# Fitting a nanobody to a basic helix-turn-helix surface

A surface crowded with arginine and lysine poses a particular chemical problem. Its charges are well solvated and sit on long, flexible side chains, so a binder must repay the cost of displacing water and holding them still. The target here, a DNA-binding helix-turn-helix protein from a viral metagenome, presents such a surface, mostly helical and interrupted by tyrosine, valine and a few acidic residues.

Target sequence: MRTVQNDRKIKLIEKRLKRIEEMIDLLPTVTSFDLKQLELIDKKILNVLHVKGTDGATTTEIADNLGYEDPEGSGRVTVYRRLKRIERVTSRAKGLPFVITESRRWFLNFDDYDFRIKDDVLEKIE

Starting nanobody: QVQLVESGGGLVQAGGSLRLSCAASGRTISTYDAGWFRQAPGKEREFVAVVLDDGIHIDYAHSVKGRFTISRDNAKNTVYLQMNSLKPEDTAVYYCAVDDPSSYRGEFDYWGQGTQVTVSS

Predicted complex (target, then binder):
Amino acid sequence: MRTVQNDRKIKLIEKRLKRIEEMIDLLPTVTSFDLKQLELIDKKILNVLHVKGTDGATTTEIADNLGYEDPEGSGRVTVYRRLKRIERVTSRAKGLPFVITESRRWFLNFDDYDFRIKDDVLEKIE
Amino acid sequence: QVQLVESGGGLVQAGGSLRLSCAASGRTISTYDAGWFRQAPGKEREFVAVVLDDGIHIDYAHSVKGRFTISRDNAKNTVYLQMNSLKPEDTAVYYCAVDDPSSYRGEFDYWGQGTQVTVSS
Repeated sequence: MRTVQNDRKIKLIEKRLKRIEEMIDLLPTVTSFDLKQLELIDKKILNVLHVKGTDGATTTEIADNLGYEDPEGSGRVTVYRRLKRIERVTSRAKGLPFVITESRRWFLNFDDYDFRIKDDVLEKIE
Repeated sequence: QVQLVESGGGLVQAGGSLRLSCAASGRTISTYDAGWFRQAPGKEREFVAVVLDDGIHIDYAHSVKGRFTISRDNAKNTVYLQMNSLKPEDTAVYYCAVDDPSSYRGEFDYWGQGTQVTVSS
């Protein structure tokens, strides 16, 4: 009797542990710790891409959204250099980049990460 | 390491044109951002133009926009600055510079010796 009930409790615990392990295998959540090596401008770029979702954005569109005076010139140049830095820094730190590019559009890496953008994770654009 | 050598400077009358070349050696610079800067006597060095590693992201100082064109030829490991409608205010030593995007951002890492451009009125 006690041994059979112990076996049931052990099996229940094992099932919960496996569910917890499966939850841990879910996409990693981007947190303020993961973002501490990024500057305010990088976080604003990530927020723009988060709003764009799977549509992504060109560097000009990102620069325009951020209010650059010259989104077709200096604005998109600045954004492209920041995106390359974000890609490089996050690849080195996490093994996979936070941002990806395809056909001159940039996207958050939703395949590998679950992005949550909150006030305490990113600075608000004023 | 990367060595940069500018050429094509000289004396030109206002309204004239010059084409500057920047030949890179030691390493291929196709993955580098490349730029032109200038320094007039008694002034700080100033930005003129930049072309990023994709050859598409390009920017100019406001004072040269529409008159100057930056380009790159990765097969020749060379960066160019076409300067048209030159003005006496364009008189300066012109420097080529490149920035390896794999380094920490902020500064161009490699610089040429410069080439003098003098525009007479």

Residues are numbered sequentially along each chain, not by an antibody scheme. No affinity measurements support this account: all structures and outcomes are computed predictions.

In the starting model, the nanobody's CDR2 loop lies against target Thr59, Arg76, Val77 and Tyr80. Binder Asp33 in CDR1 and Asp99 in CDR3 both form salt bridges with target Arg81. Each step is compared with the parent sequence, meaning the best design up to that point.

Step 1. Ser103→Tyr, in CDR3, is predicted to be strongly deleterious. The serine has no steady contact with the target, yet with tyrosine in its place the complex can no longer be modelled reliably. The contacts do not explain this, and the starting design remains the parent.

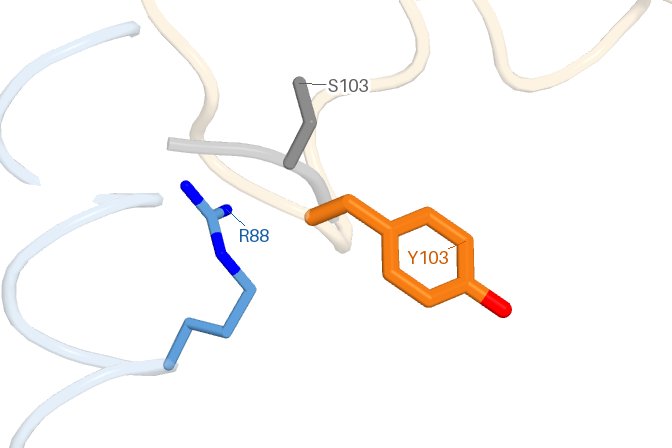
Ser103→Tyr is shown with target Arg88; in the close-ups, the old side chain is gray, the new one orange and target residues blue. The close-ups each come from a single predicted structure, whose polar contacts are dashed; the description keeps to bonds found in a majority of the models.

Step 2. Gly106→Leu, also in CDR3, is predicted to strengthen binding. Glycine makes no lasting contact, whereas leucine rests against target Arg82 and Arg85. Arginine has a hydrocarbon stem beneath its charged tip, which probably gives leucine a suitable partner. Nearby, binder Pro101 now meets target Arg88, and binder Tyr104 gains a backbone hydrogen bond to target Arg85. Leu106 enters the parent sequence.

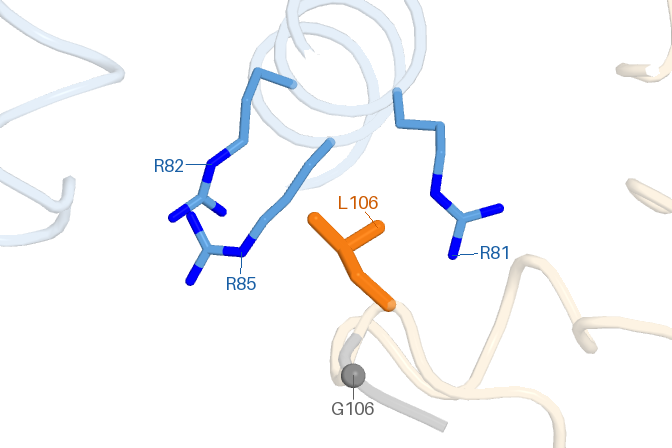
Gly106→Leu is shown with target Arg81, Arg82 and Arg85.

Step 3. Asp59→Asn, in CDR2, is predicted to weaken binding. The aspartate lies close to the like charge of target Asp70 while touching target Gly73, Ser74 and Val77. Asparagine removes the apparent repulsion but loses the Val77 contact. Relieving that charge pairing seems insufficient by itself, and the parent keeps Asp59.

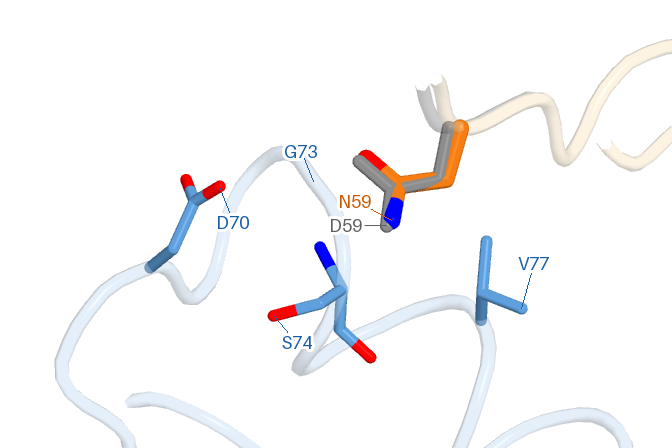
Asp59→Asn is shown with target Asp70, Gly73, Ser74 and Val77.

Step 4. Tyr104→Trp, in CDR3, is predicted to be neutral. Tyrosine makes its backbone hydrogen bond to target Arg85 and leans on Arg88, Val89 and Arg92. Tryptophan retains only the Val89 and Arg92 contacts, suggesting that the others are dispensable or that its larger ring makes up for them. Tyr104 stays.

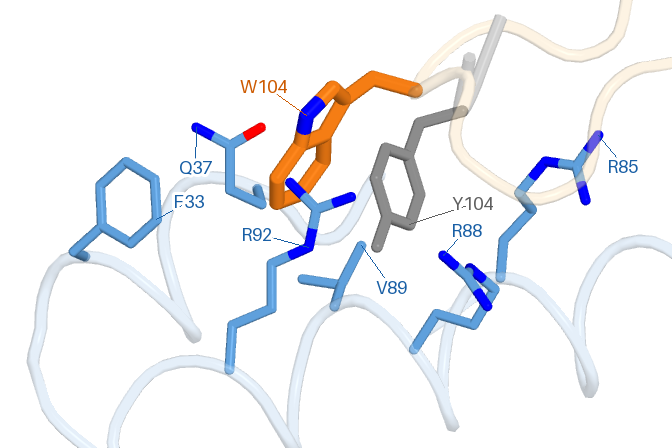
Tyr104→Trp is shown with target residues including Arg85, Arg88, Val89 and Arg92.

Step 5. Ile56→Gly and His57→Ser in CDR2, together with Asp99→Glu in CDR3, are predicted to destabilize the complex severely. In the parent, Ile56 makes a backbone hydrogen bond to target Arg76, His57 fits against target Thr59, Arg76, Val77 and Tyr80, and Asp99 pairs with target Arg81. The variant has no dependable binding arrangement and is discarded. Shrinking two neighboring side chains could hollow out the interface, but the three effects cannot be separated.

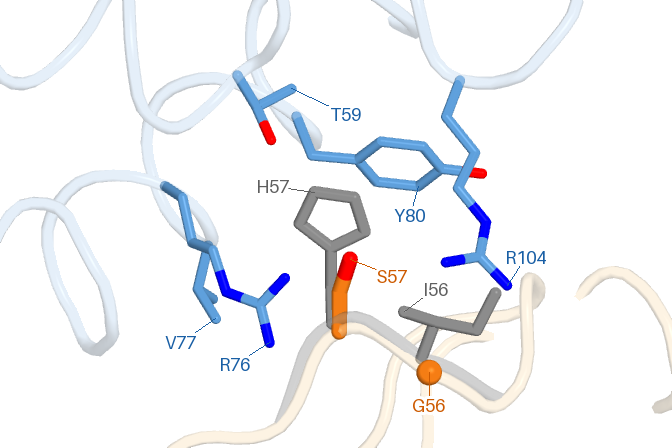
Ile56→Gly and His57→Ser are shown with target Thr59, Arg76, Val77, Tyr80 and Arg104.

Step 6. Leu52→Asn, in CDR2, is predicted to weaken binding greatly. Leucine spans target Val77, Tyr80 and Arg81, while asparagine touches only Tyr80. A polar amide is probably a poor match for a patch formed by a valine, an aromatic ring and an arginine stem. A new contact between binder Tyr104 and target Arg85 does not make up the loss, so Leu52 is retained.

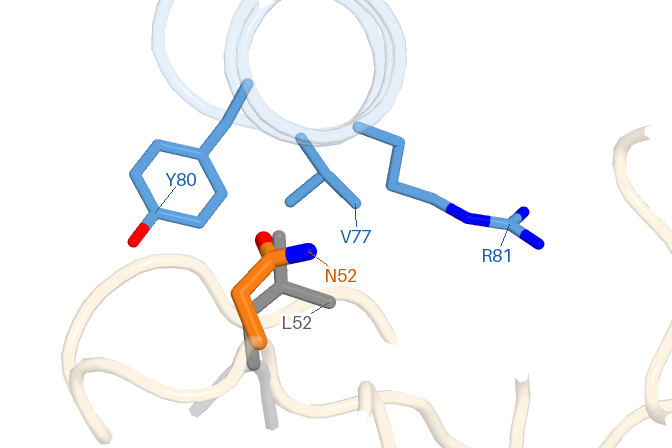
Leu52→Asn is shown with target Val77, Tyr80 and Arg81.

Step 7. Tyr104→Phe is predicted to leave binding essentially unchanged. Without the hydroxyl, the residue keeps its backbone hydrogen bond to target Arg85 and its contact with Val89, but leaves Arg88 and Arg92. Taken with step 4, this suggests that any of the three aromatic side chains can serve in this parent. Tyrosine remains.

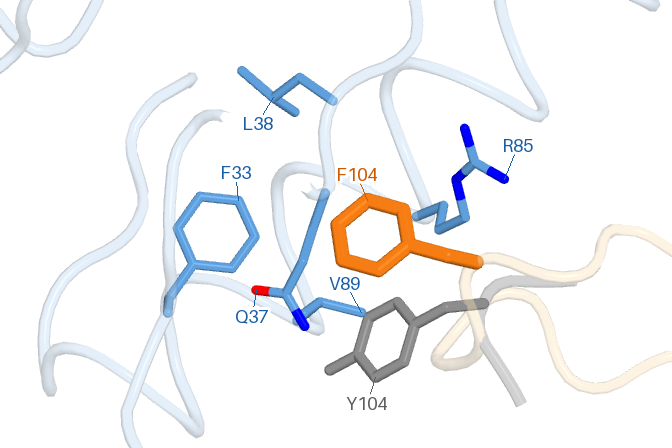
Tyr104→Phe is shown with target residues including Leu38, Arg85 and Val89.

Step 8. His57→Leu is predicted to be highly deleterious. Histidine hydrogen-bonds to target Thr59 while nestling against Arg76, Val77 and Tyr80, and with leucine the nanobody's placement becomes uncertain. Leucine offers similar bulk but neither a flat ring nor polar atoms, so this site probably asks for more than filling. His57 is kept.

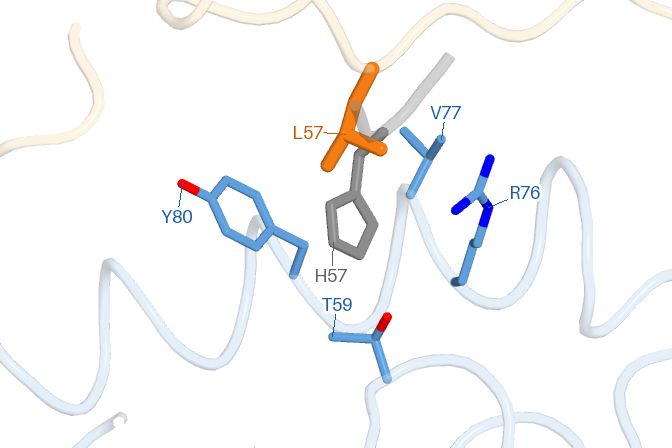
His57→Leu is shown with target Thr59, Arg76, Val77 and Tyr80.

Step 9. The combination of Asp33→Asn, Asp53→Arg and Asp99→Val, one replacement in each CDR, is predicted to destabilize the complex greatly. Asp33 and Asp99 form salt bridges with target Arg81, and Asp53 hydrogen-bonds to target Tyr80. No trustworthy model of the variant complex emerges. Removing three negative charges and adding a positive one plausibly suits this basic surface poorly, although no single replacement can be blamed. The parent is unchanged.

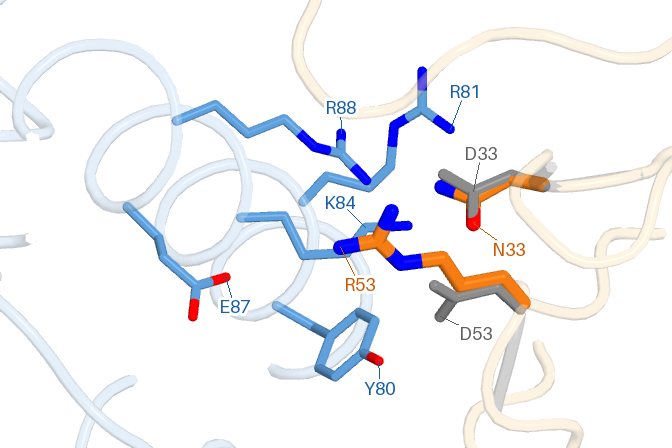
Asp33→Asn and Asp53→Arg are shown with target Tyr80, Arg81, Lys84, Glu87 and Arg88.

Step 10. Asp53→Val alone is predicted to weaken binding sharply. The aspartate both touches target Tyr80 and hydrogen-bonds to it. Valine's branched, nonpolar side chain cannot supply that bond, which may be why the variant finds no well-defined position on the target. It is not carried forward.

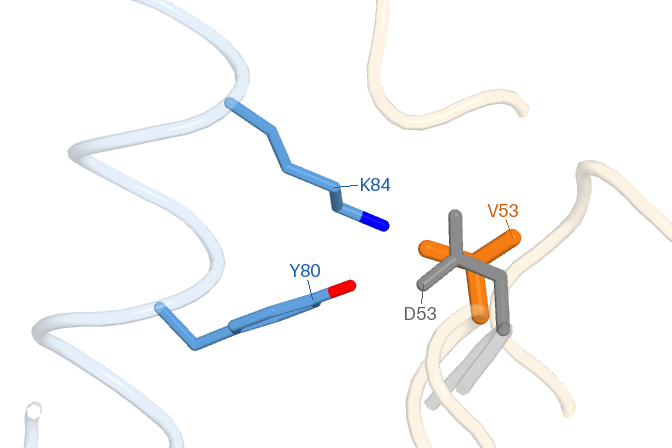
Asp53→Val is shown with target Tyr80 and Lys84.

Step 11. Asp54→Thr, the next position along CDR2, is predicted to be strongly deleterious. Aspartate simply rests against target Tyr80, yet threonine leaves the binding geometry unresolved. That modest contact does not account for so large an effect; lost charge or an altered loop turn are possibilities. Asp54 stays.

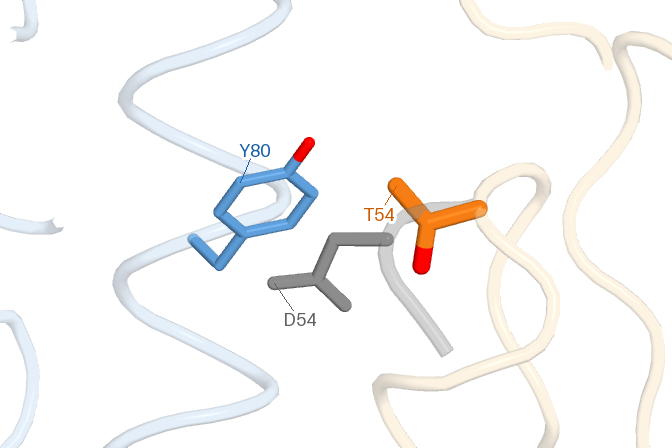
Asp54→Thr is shown with target Tyr80.

Step 12. Asp53→Glu is predicted to destabilize the complex severely. Glutamate preserves the negative charge and adds only a methylene group, but the model no longer places the nanobody with any certainty. Charge alone therefore seems inadequate: the hydrogen bond to target Tyr80 may depend on aspartate's shorter reach. The replacement is dropped.

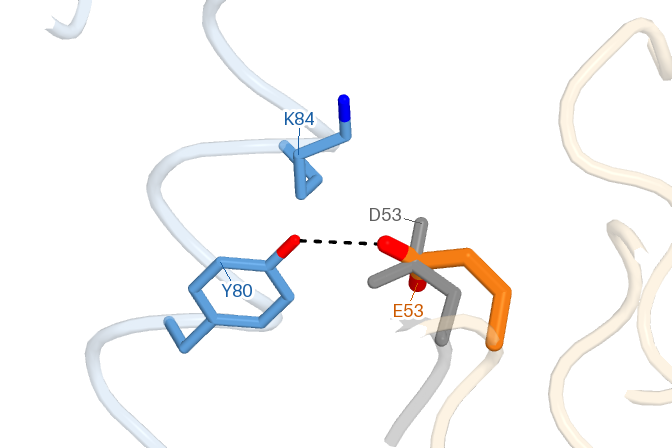
Asp53→Glu is shown with target Tyr80 and Lys84.

Step 13. Asp53→Tyr is predicted to weaken binding greatly. Tyrosine could in principle stack with target Tyr80 or hydrogen-bond to it, but no credible arrangement results. Together, the valine, glutamate and tyrosine variants suggest that this position needs a short carboxylate specifically. The parent keeps Asp53.

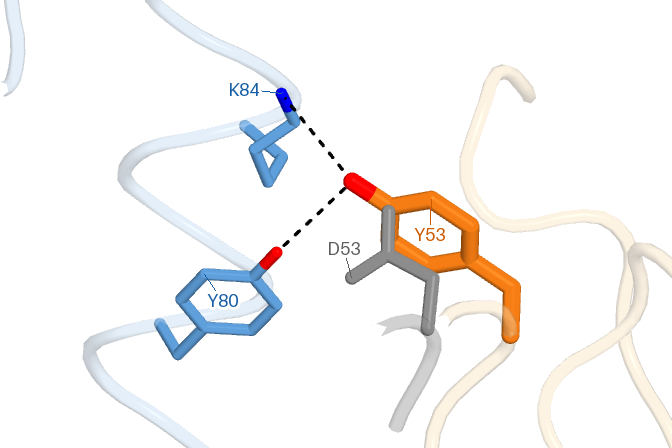
Asp53→Tyr is shown with target Tyr80 and Lys84.

Step 14. Ile56→Asp is predicted to stabilize the complex. Isoleucine's steady interaction is a hydrogen bond from its backbone to target Arg76. Aspartate preserves that bond and adds salt bridges with target Arg76 and Arg104. The gain probably comes from placing a carboxylate within reach of these arginines while leaving the backbone interaction intact. Asp56 joins Leu106 in the parent sequence.

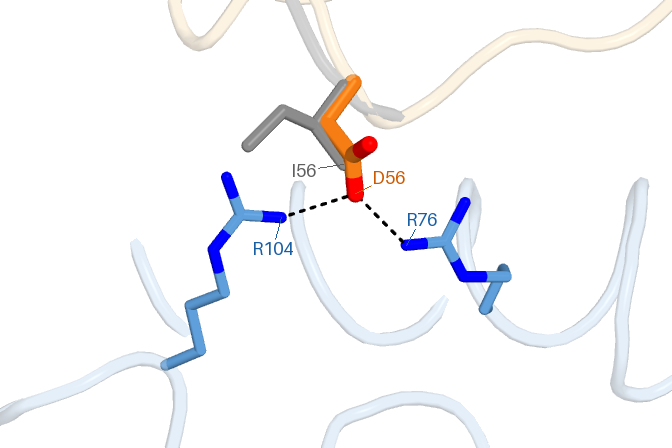
Ile56→Asp is shown with target Arg76 and Arg104.

Step 15. Asp59→Asn, now made in the Asp56 parent, is predicted to be deleterious. Here the aspartate hydrogen-bonds to the backbone of target Ser74, despite sitting near target Asp70. Asparagine still touches Gly73 and Ser74 but lacks that bond. As in step 3, removing the like charge also costs a local contact, which may outweigh the relief. This variant is set aside.

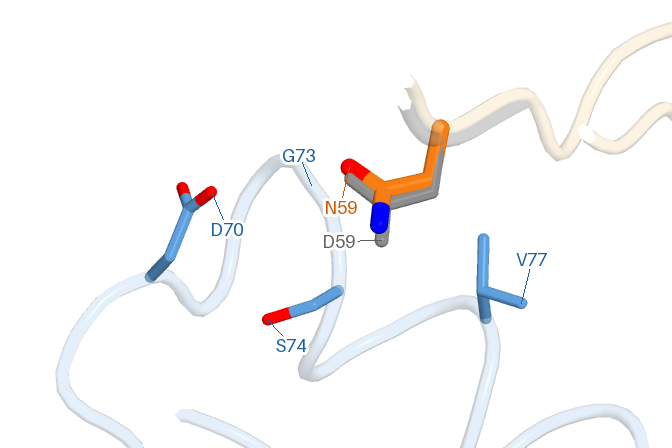
Asp59→Asn is shown with target Asp70, Gly73, Ser74 and Val77.

Step 16. Asp59→Asn combined with Ser103→Tyr and Asp109→Glu in CDR3 is predicted to be beneficial. Asn59 lies against target Ser74 and Val77, without aspartate's hydrogen bond or its charge conflict. Tyr103 only grazes target Arg85, Val89 and Arg92, and position 109 has no steady contact before or after.

Other contacts rearrange. Binder Asp33 gains a salt bridge to target Arg85, Asp99 switches from Arg81 to Arg85, and Pro101 meets Lys84. Binder Tyr104 loses its backbone bond to Arg85 and its contact with Arg88. This reorganization may underlie the gain, but no one replacement can take the credit. Asn59 and Tyr103 were each unfavorable alone in earlier parents, so context appears to matter. All three replacements are carried forward.

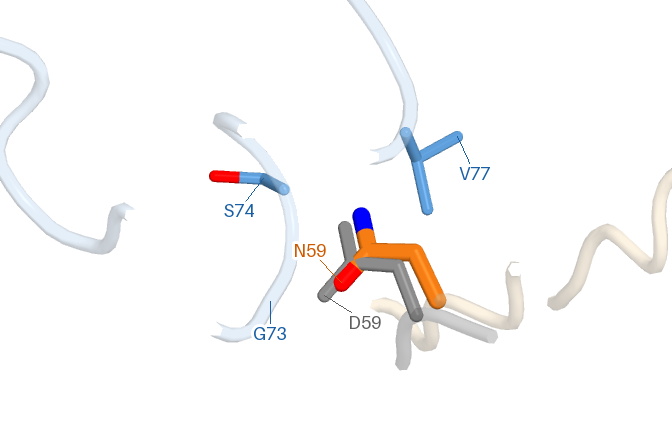
Asp59→Asn is shown with target Gly73, Ser74 and Val77.

Step 17. Asn59→Pro, Ser102→Thr and Tyr103→His together are predicted to destabilize the complex greatly. The nanobody shifts, taking position 59 from target Ser74 and Val77 to Arg76, Tyr80 and Arg104. Position 102 loses its backbone hydrogen bond to target Arg92, and both Thr102 and His103 merely brush Arg85. Binder Leu52 leaves target Val77 and Arg81, and Asp33 loses its bridge to Arg85. New contacts, including a salt bridge from binder Asp53 to target Arg88, apparently do not compensate. The individual effects are unresolved, and the parent stands.

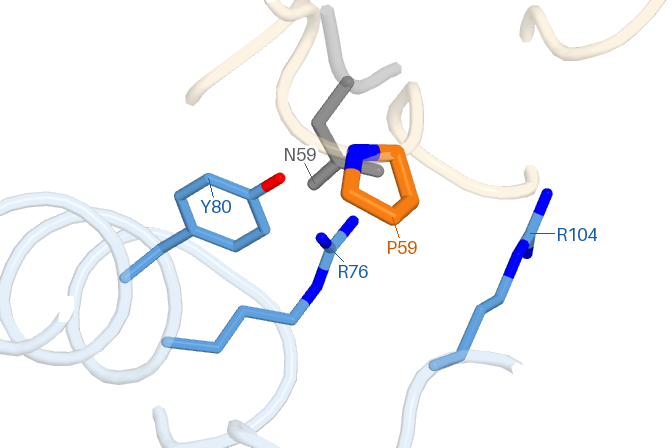
Asn59→Pro is shown with target Arg76, Tyr80 and Arg104.

Step 18. Ser102→Gly, in CDR3, is predicted to be strongly deleterious. The backbone hydrogen bond at this position moves from target Arg92 to Arg88. Binder Asp33, Asp99 and Pro101 all lose their interactions with target Arg85, although other contacts appear, including a salt bridge from binder Asp53 to target Lys84. Serine may help hold the loop in a shape that flexible glycine does not maintain. Ser102 is retained.

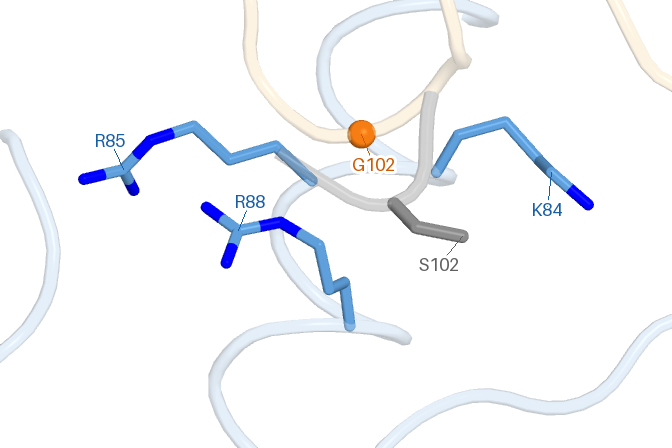
Ser102→Gly is shown with target Lys84, Arg85 and Arg88.

The best design overall is the one from step 16, carrying Ile56→Asp, Asp59→Asn, Ser103→Tyr, Gly106→Leu and Asp109→Glu. It is predicted to bind far more strongly than the starting nanobody, and its interface is modelled with confidence.

Final nanobody: QVQLVESGGGLVQAGGSLRLSCAASGRTISTYDAGWFRQAPGKEREFVAVVLDDGDHINYAHSVKGRFTISRDNAKNTVYLQMNSLKPEDTAVYYCAVDDPSYYRLEFEYWGQGTQVTVSS

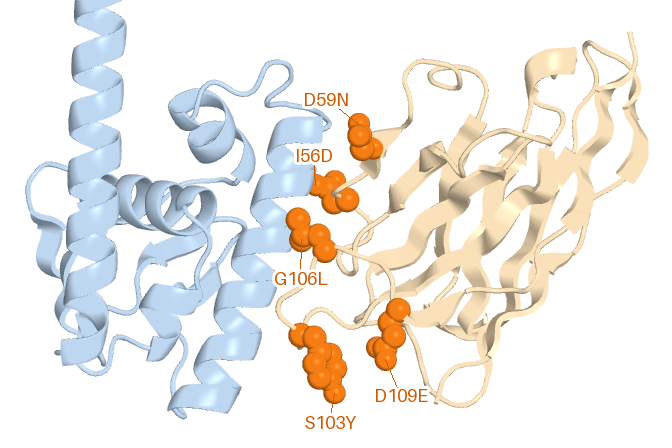
The whole final complex is shown with the target pale blue, the binder pale orange and side chains that differ from the start as orange spheres.

For this target, the predictions favor a closely fitted CDR2 around target Val77 and Tyr80. Binder position 52 calls for a nonpolar side chain such as leucine, 53 and 54 for aspartate, and 57 for histidine, which combines ring contacts with hydrogen bonds to target Thr59 and Arg76.

The target's arginines invite both charge pairing and nonpolar contact. Binder Asp56 pairs with Arg76 and Arg104, while Asp33 and Asp99 together engage Arg81 and Arg85, though neither was varied alone. In the final model, binder Leu106 lies against Arg81 and Arg85, with Phe108 also touching Arg81. Serine is favored at binder position 102, whose backbone bonds to target Arg92. Position 104 tolerates other aromatic rings in an earlier parent, but the final tyrosine hydrogen-bonds to target Asp42 and the Glu39 backbone, so that tolerance may not persist.

The predictions argue against a polar amide at binder position 52, departures from Asp53, Asp54 or His57, glycine at 102, and stripping acidic residues from the interface as a group. They support Asn59 and Tyr103 only as part of the combination with Glu109.